Interviewer: A phenylalanine on a target helix sits among several binder side chains at this site. The target is an NlpC/P60 domain-containing protein from Bacteroidota: MGIEYSAPLQFKYAILLDMPVETINDGKLLELIESWYGTKYKYGGETRQGVDCSGFSKAFMSSYYNITLTRNSADQYKQCSTKVKKKKLKQGDLVFFKTRGSKGGITHVGVYLCNNKFVHAATSSGVMISDLDEDYYKTRFYGAGRVK

The starting minibinder has 75 residues: QSRREREERARRFRSNLPRLFRVHERYGLRLALAYIREYVKVYGGVSERELRRLRRELRARGLAEYEENFYRAVQ

Predicted starting complex, target first:
């Protein structure tokens, strides 16, 4: 789809995704992300009133890809039929993190978009786009997978 | 702000400048100003180092007459 959205929305996501403005052409994707953006983090939450990391990935994957994920992040990793290396990530791949120390298992999940950017419900900021190369996420990266 | 954070901000601004000027080339001044306003909304501002780079790039591209427009857009 090569439709033009209002300039502010295209510019926001071009900036957040590190993309040229003219390459922003998936209106369904942008409208979905925008509808969630800034939703507060809420443990156990699954709605725009409050959502946790795996609740958000579950909602996103159902809405955009018609894929039903399991509820918690560790099981979502097990649900991935393909484990994906960071350099092979594609839009819709799940990215997983260990946020409770070096020996902890998976405690966080997001949905990969492009250019090392992923969308997720962050505990402090709610739903947002973050970068896999930021020190916090880089050092906590557990792995990635593709549900198919 | 730590040195690492300042360097990351500067790098991000540098990578976005070509995109700003591409918006100007394709869509004109008004939309270029809207683009950099969105940048400010996303990242909370533009540092003096980044403003100096913006000024240098505007002059290099023959856009010095628009410096004030861009300065106002980032406030």
């Amino acid at each position: 789809m090569g439709i033009e959205y209002s300039a502010p929305l295209q510019f926001k996501y071009a900036i957040l995704l590190d993309m040229p403005v003219e390459t922003i052409n998936d209106g369904k994707l942008l409208e979905l992300i925008e509808s969630w953006y800034g939703t507060k983090y809420k443990y156990g939450g699954e709605t725009r009133q409050g959502v946790d990391c795996s609740g958000f990935s579950k909602a996103f994957m159902s809405s955009y890809y018609n894929i039903t994920l399991t509820r918690n992040s560790a099981d979502q990793y097990k649900q991935c039929s393909t484990k994906v290396k960071k350099k092979k990530l594609k839009q819709g791949d799940l990215v997983f993190f260990k946020t409770r120390g070096s020996k902890g298992g998976i405690t966080h999940v997001g949905v990969y978009l492009c250019n090392n950017k992923f969308v997720h419900a962050a505990t402090s900021s709610g739903v947002m786009i973050s970068d896999l190369d930021e020190d916090y996420y880089k050092t906590r990266f557990y792995g990635a997978g593709r549900v198919k | 702000q730590s040195r690492r954070e300042r360097e990351e901000r500067a790098r991000r601004f540098r990578s976005n400048l070509p995109r700003l000027f591409r918006v100007h080339e394709r869509y004109g001044l008004r939309l270029a100003l809207a683009y950099i306003r969105e940048y400010v909304k996303v990242y909370g501002g533009v540092s003096e180092r980044e403003l100096r780079r913006l000024r240098r790039e505007l002059r290099a591209r023959g856009l010095a007459e628009y410096e004030e427009n861009f300065y106002r857009a980032v406030q």

How do they meet?

Designer: The structures are modelled, so every effect on binding is a prediction rather than a measurement. The binder's second helix, with Val23 from the first, covers a nonpolar target patch of Pro8, Phe11, Ile15, Leu16 and Val21. Arginines on the first helix reach the target's Asp18, Glu22 and Asp135.

Interviewer: Consider R19Y/Y43L. Does it raise, lower or preserve binding?

Designer: It lowers predicted binding, so the starting design remains our reference. Binder Arg19 forms a salt bridge and a backbone hydrogen bond with target Asp18 and lies against Met19 and Pro20, while binder Tyr43 touches target Ile15. The variant has no reliable placement. Losing the charge pair may hurt, but neither change is isolated.

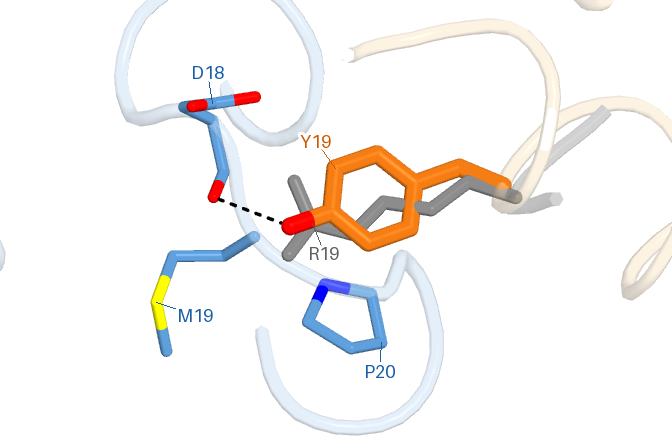
R19Y beside target Asp18, Met19 and Pro20, with the old side chain gray, the new one orange and target residues blue. Each close-up shows one of several predicted models, with close polar atoms joined by dashes; the text follows the consensus of the predictions, so the two can differ.

Interviewer: Were the binder to carry R22Y/V42I, how would it fare?

Designer: Likely better than the reference, and both changes carry forward. Binder Tyr22 replaces a salt bridge to target Glu22 with a hydrogen bond and packing, and binder Tyr27 now engages that glutamate too. On the second helix, the larger Ile42 keeps target Ile15 and Leu16 and adds Lys12. Fuller packing at either place could explain the gain.

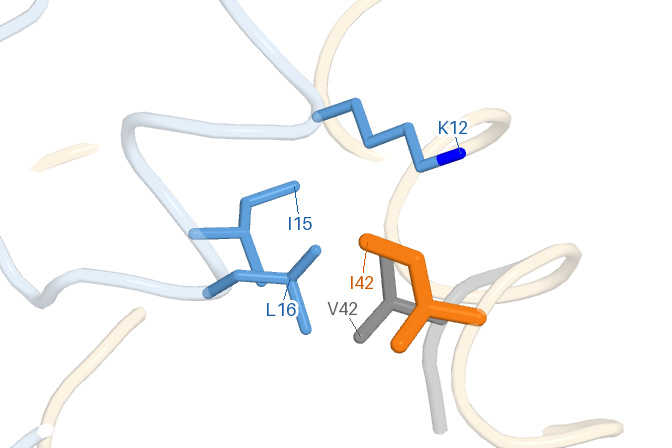
V42I with target Lys12, Ile15 and Leu16.

Interviewer: Is binding lost with L20A?

Designer: No, a gain is predicted, and this becomes the reference. Neither leucine nor alanine at this first-helix position keeps contact with the target. A hydrogen bond appears between binder Ser15 and target Asp18, so the helix may settle differently, though the contacts don't establish why.

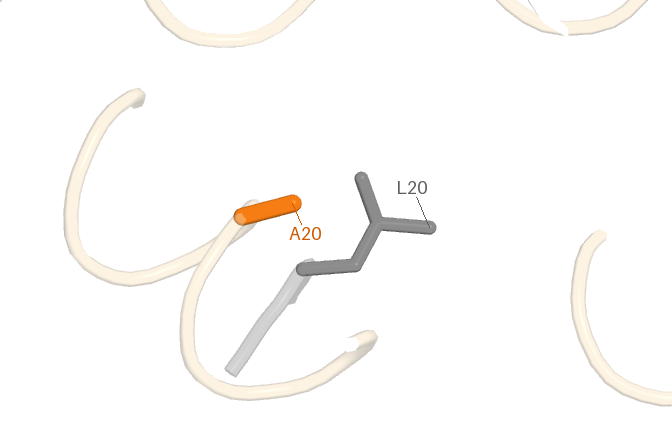
L20A, with no target residue near enough to draw.

Interviewer: True or false: R19M/Y39F binds less tightly than the reference.

Designer: True, it is predicted to bind far less tightly. Methionine at binder position 19 touches target Pro20 and Val21 but gives up the Asp18 salt bridge, and binder Ser15 loses its hydrogen bond. Binder Arg12 gains a bond to the backbone of target Ile15, yet nears the positive Lys117. Binder Phe39 meets Ile15 as tyrosine does, so I suspect the missing arginine more.

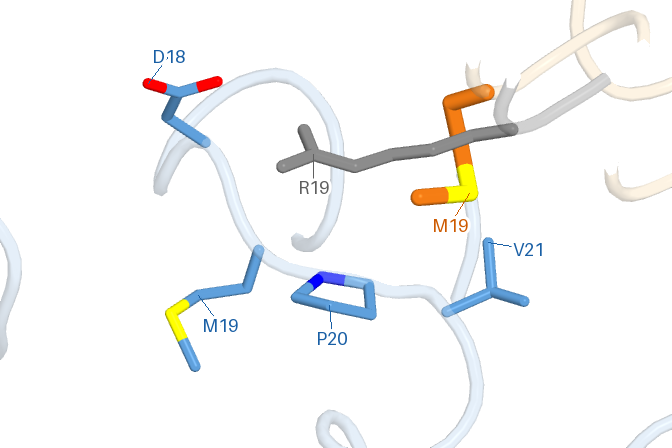
R19M with target Asp18, Met19, Pro20 and Val21.

Interviewer: Would R19Y/L31F be considered an affinity-maturing change?

Designer: No, computed affinity erodes sharply. Binder Tyr19 keeps only target Pro20, leaving Asp18 and Met19. On the second helix, Phe31 spreads beyond target Phe11 to Ile3, Glu4 and Ala7, without rescuing the design. Each replacement of Arg19 so far accompanies a loss, which suggests its charge matters, although each comes with a second change.

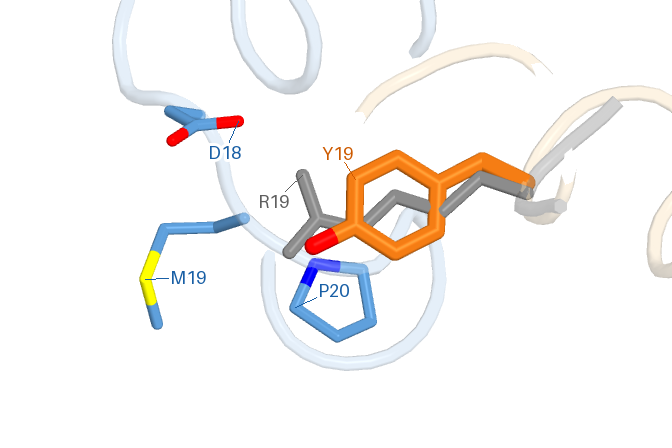
R19Y with target Asp18, Met19 and Pro20.

Interviewer: Take Y35N/E38Y. Does binding rise, fall or hold?

Designer: It falls steeply in the prediction, with no dependable bound arrangement. In the reference, binder Tyr35 spans target Phe11, Ile15 and Val21, and binder Glu38 rests against Pro8 and Phe11. A small polar asparagine may leave that patch uncovered, or the new tyrosine may crowd it.

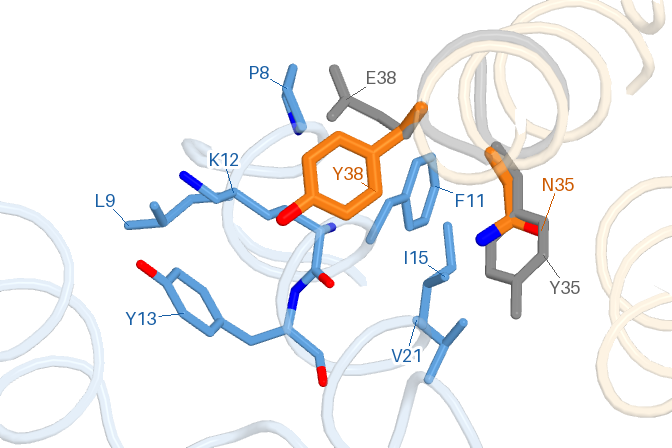
Y35N/E38Y laid onto the earlier design's pose, with target Pro8, Leu9, Phe11, Lys12, Tyr13, Ile15 and Val21.

Interviewer: How would a binder carrying S15R compare?

Designer: Likely on par with the reference, so serine stays. On the first helix, arginine exchanges serine's hydrogen bond to target Asp18 for a salt bridge and some packing. Binder Arg19 already pairs with that aspartate, so another positive charge may add little.

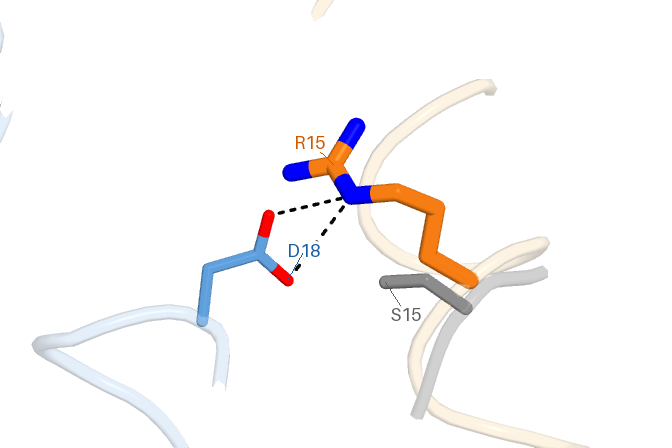
S15R beside target Asp18.

Interviewer: Does Y27E cost any binding?

Designer: Yes, predicted binding declines greatly. Tyr27, on the binder's first helix, lies against target Ile3 and Glu22 and hydrogen-bonds to the latter. The variant cannot be placed with confidence. Plausibly, it suffers from removing the ring and putting a negative charge beside another.

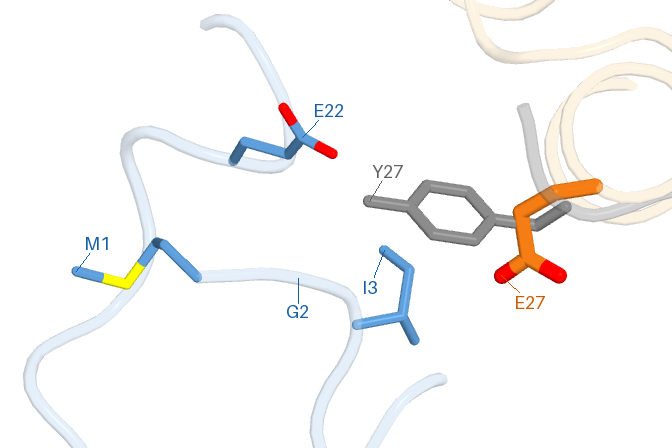
Y27E laid onto the earlier design's pose, with target Met1, Gly2, Ile3 and Glu22.

Interviewer: True or false: S15T/A34V weakens binding relative to the reference.

Designer: False; it is predicted to bind more tightly, and both changes are kept. Binder Ala34 touches only target Phe11, whereas valine also reaches Pro8, and binder Val23 regains contact with target Val21. Binder Thr15 only grazes Asp18, giving up serine's hydrogen bond, and binder Arg4 nears the like-charged target Lys138. Better nonpolar packing seems the likeliest benefit, but valine's share isn't isolated.

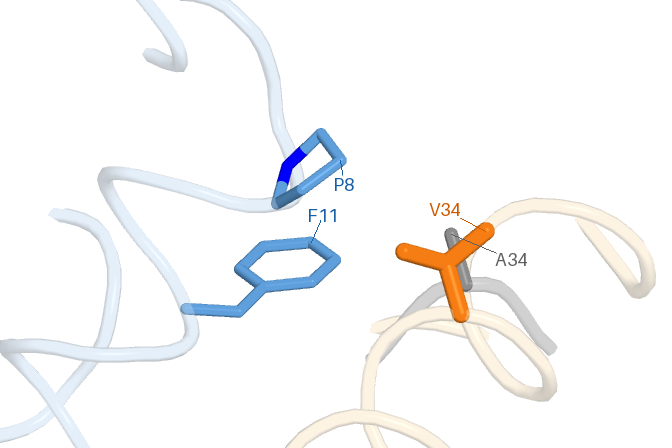
A34V with target Pro8 and Phe11.

Interviewer: Would E38P count as affinity maturation?

Designer: No, expected affinity drops heavily, and no convincing complex emerges. Binder Glu38 lies against target Pro8 and Phe11, presumably through its side-chain carbons. Proline has less reach and lacks the backbone hydrogen that a helix uses for bonding, so it may distort the second helix at the interface.

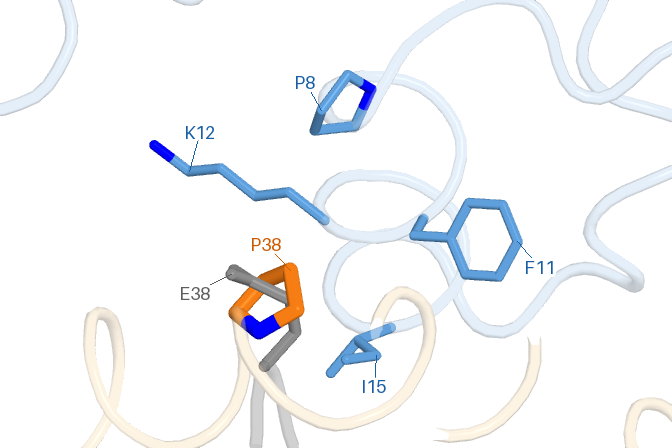
E38P with target Pro8, Phe11, Lys12 and Ile15.

Interviewer: Consider P18E. Is binding raised, lowered or preserved?

Designer: Raised, by prediction, making this the reference. Neither residue at binder position 18 holds a target contact, but binder Asn16 now leans on target Ile15. Removing proline may let the first helix take a more regular shape and present its neighbours better.

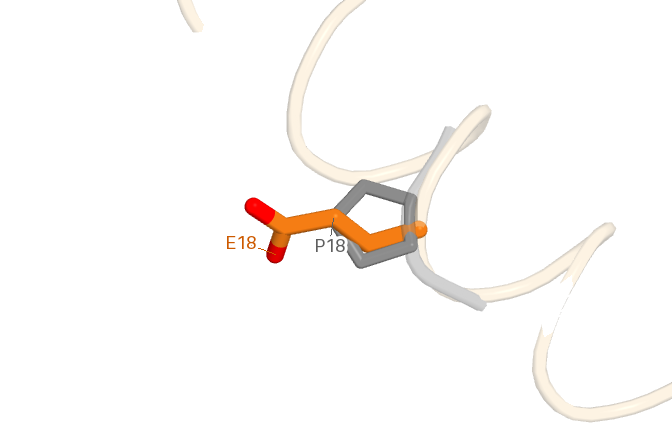
P18E, with no target residue close enough to show.

Interviewer: Were the binder to carry Y39N, how would it do?

Designer: Likely far worse than the reference. Tyr39, on the second helix, rests on target Ile15, which asparagine scarcely reaches. This is a lone change, so it is good evidence that the position needs bulk to cover that nonpolar side chain.

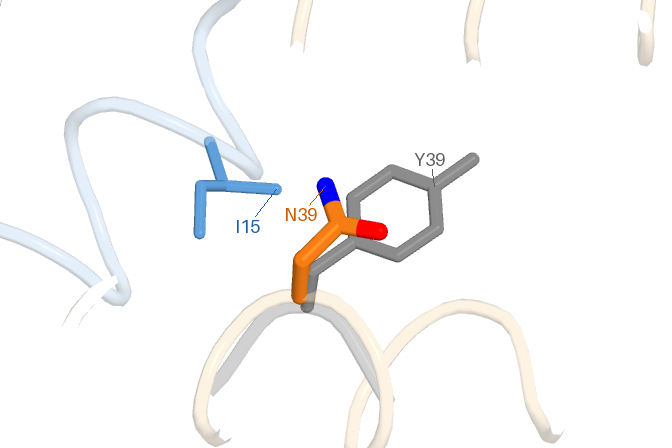
Y39N beside target Ile15.

Interviewer: Is binding lost with E5R/R26Y?

Designer: Yes, modelled binding declines severely. Binder Glu5 sits near the like-charged target Asp135, and arginine there instead pairs with Asp133, which looks favorable. Further along the first helix, however, Tyr26 offers no lasting contact in place of Arg26's salt bridge to target Glu22. That loss may dominate, though the two effects can't be separated.

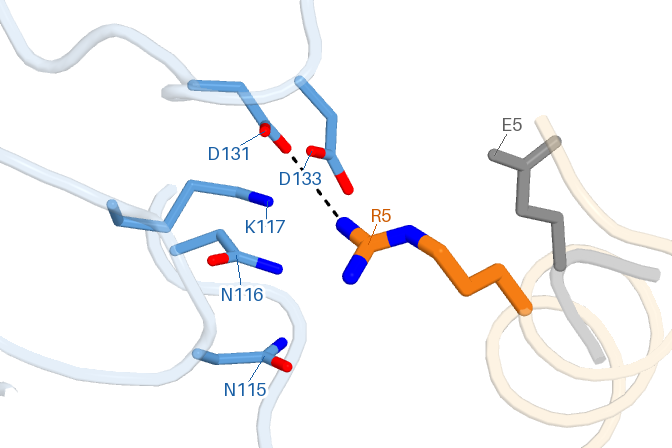
E5R, with the old binder laid onto the new pose, near target Asn115, Asn116, Lys117, Asp131 and Asp133.

Interviewer: True or false: L31K binds less tightly than the reference.

Designer: False; predicted binding is roughly equal, and leucine stays. Binder Lys31 keeps leucine's contact with target Phe11 and adds Ala7. Its long carbon chain can probably supply the packing while its charged tip stays in water.

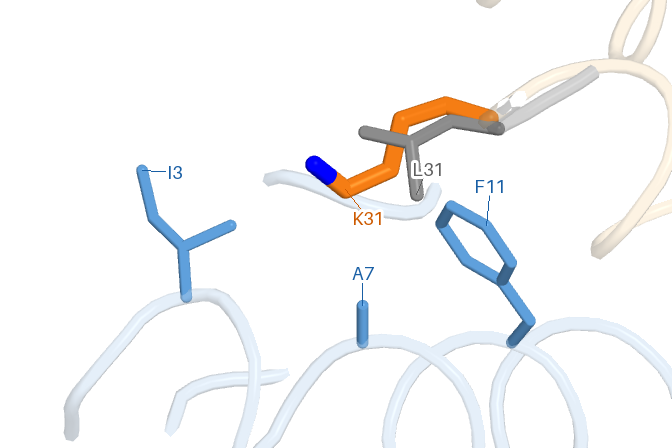
L31K with target Ile3, Ala7 and Phe11.

Interviewer: Would V23A/V34E mature affinity?

Designer: No, it erodes predicted affinity by a wide margin. Binder Ala23 loses valine's hold on target Phe11 and Val21, while binder Glu34 keeps Phe11 but loses Pro8. Binder Tyr22 and Tyr27 also lose their hydrogen bonds to target Glu22. A cavity, a charge on the nonpolar patch, or both may unsettle the wider interface.

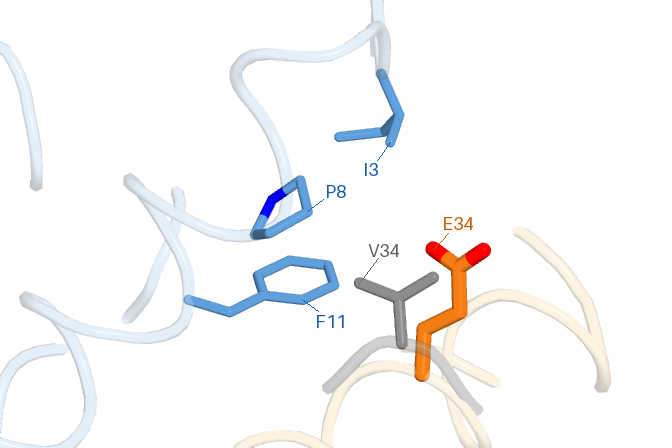
V34E with target Ile3, Pro8 and Phe11.

Interviewer: Now R4T. Does it raise, lower or preserve binding?

Designer: It preserves computed binding, and the reference stands. Arg4, early in the first helix, pairs with target Asp135 but also sits near the positive Lys138. Threonine engages neither, so the lost attraction and relieved repulsion may cancel.

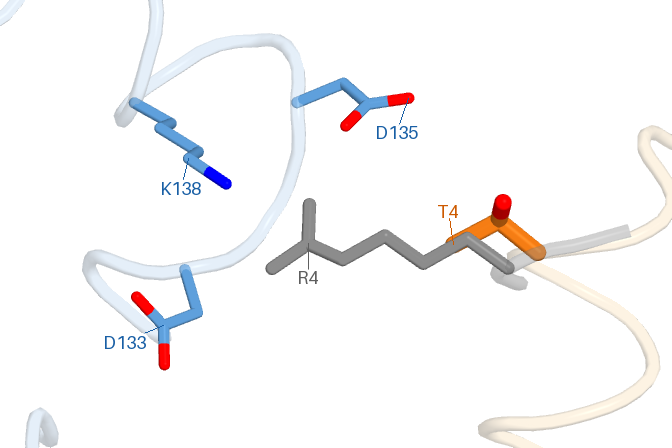
R4T with target Asp133, Asp135 and Lys138.

Interviewer: And how would the binder fare with R4P?

Designer: Likely level with the reference, which keeps arginine. Proline also gives up the Asp135 salt bridge and the approach to Lys138 on the target. Helices generally tolerate proline better near their start, which may be why it does no evident harm here.

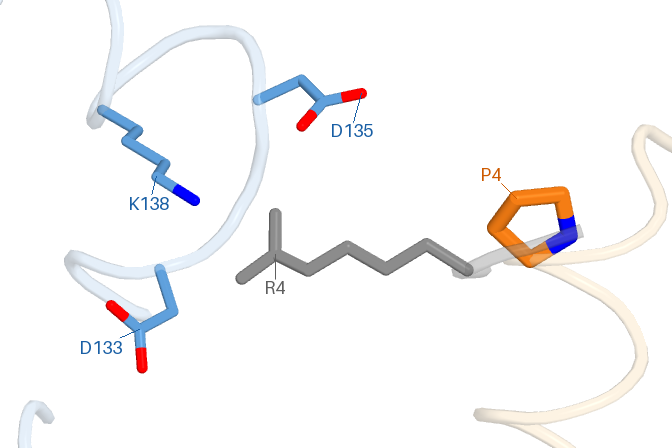
R4P with target Asp133, Asp135 and Lys138.

Interviewer: Is any binding lost with Y27W?

Designer: No, it's predicted to be preserved, and tyrosine stays. Binder Trp27 keeps target Ile3 and adds Val21, but drops the hydrogen bond to Glu22. Binder Tyr22 loses its own bond to Glu22, and binder Val23 parts from Val21. The larger ring's packing may make up for those losses, which glutamate at this position could not do.

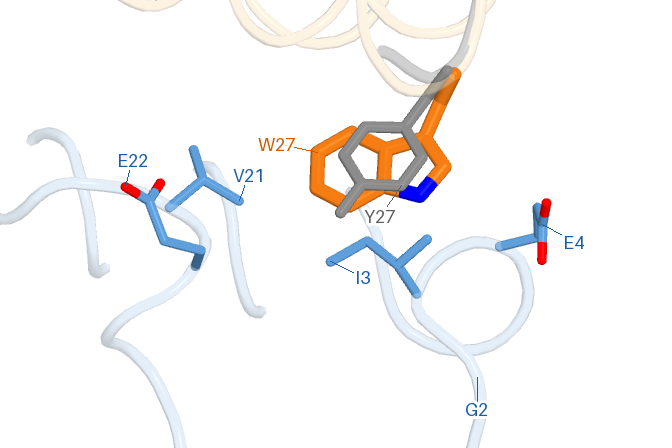
Y27W with target Gly2, Ile3, Glu4, Val21 and Glu22.

Interviewer: Which design comes out best overall?

Designer: The one carrying S15T/P18E/L20A/R22Y/A34V/V42I. It is predicted to bind far better than the start, with a confidently modelled interface: QSRREREERARRFRTNLERAFYVHERYGLRLALVYIREYVKIYGGVSERELRRLRRELRARGLAEYEENFYRAVQ

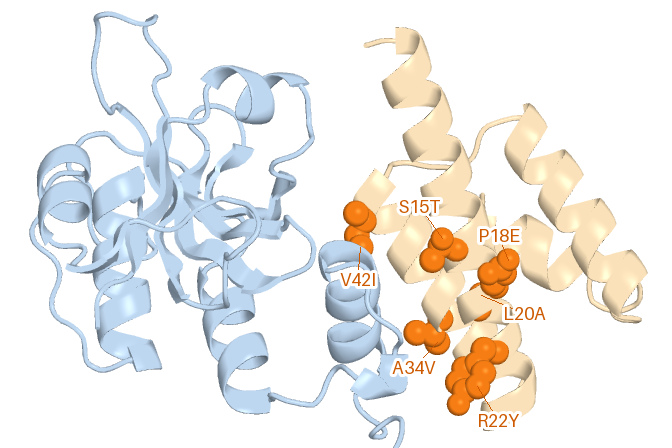
The final complex, with the target pale blue, the binder pale orange and side chains that differ from the start as orange spheres.

Interviewer: What does this target want from a binder?

Designer: The predictions favor close coverage of the nonpolar patch around target Phe11 and Ile15. On the binder, that means valines at 23 and 34, isoleucine at 42 and aromatic rings at 35 and 39, flanked by Glu38 and Tyr43, though several of these are judged only in paired changes. Position 31 accepts leucine or lysine.

Beside that patch, they favor binder Arg19 against target Asp18, and binder Tyr22 and Arg26 around target Glu22, with tyrosine or tryptophan at 27. Salt bridges from binder positions 4 and 15 appear optional. Binder Glu18 and Ala20 are favored even without steady target contact.

The predictions argue against shrinking the side chains over the patch, giving up Arg19 or Arg26, placing an acid at 27 and perhaps 34, or putting proline where the second helix crosses the target's Phe11.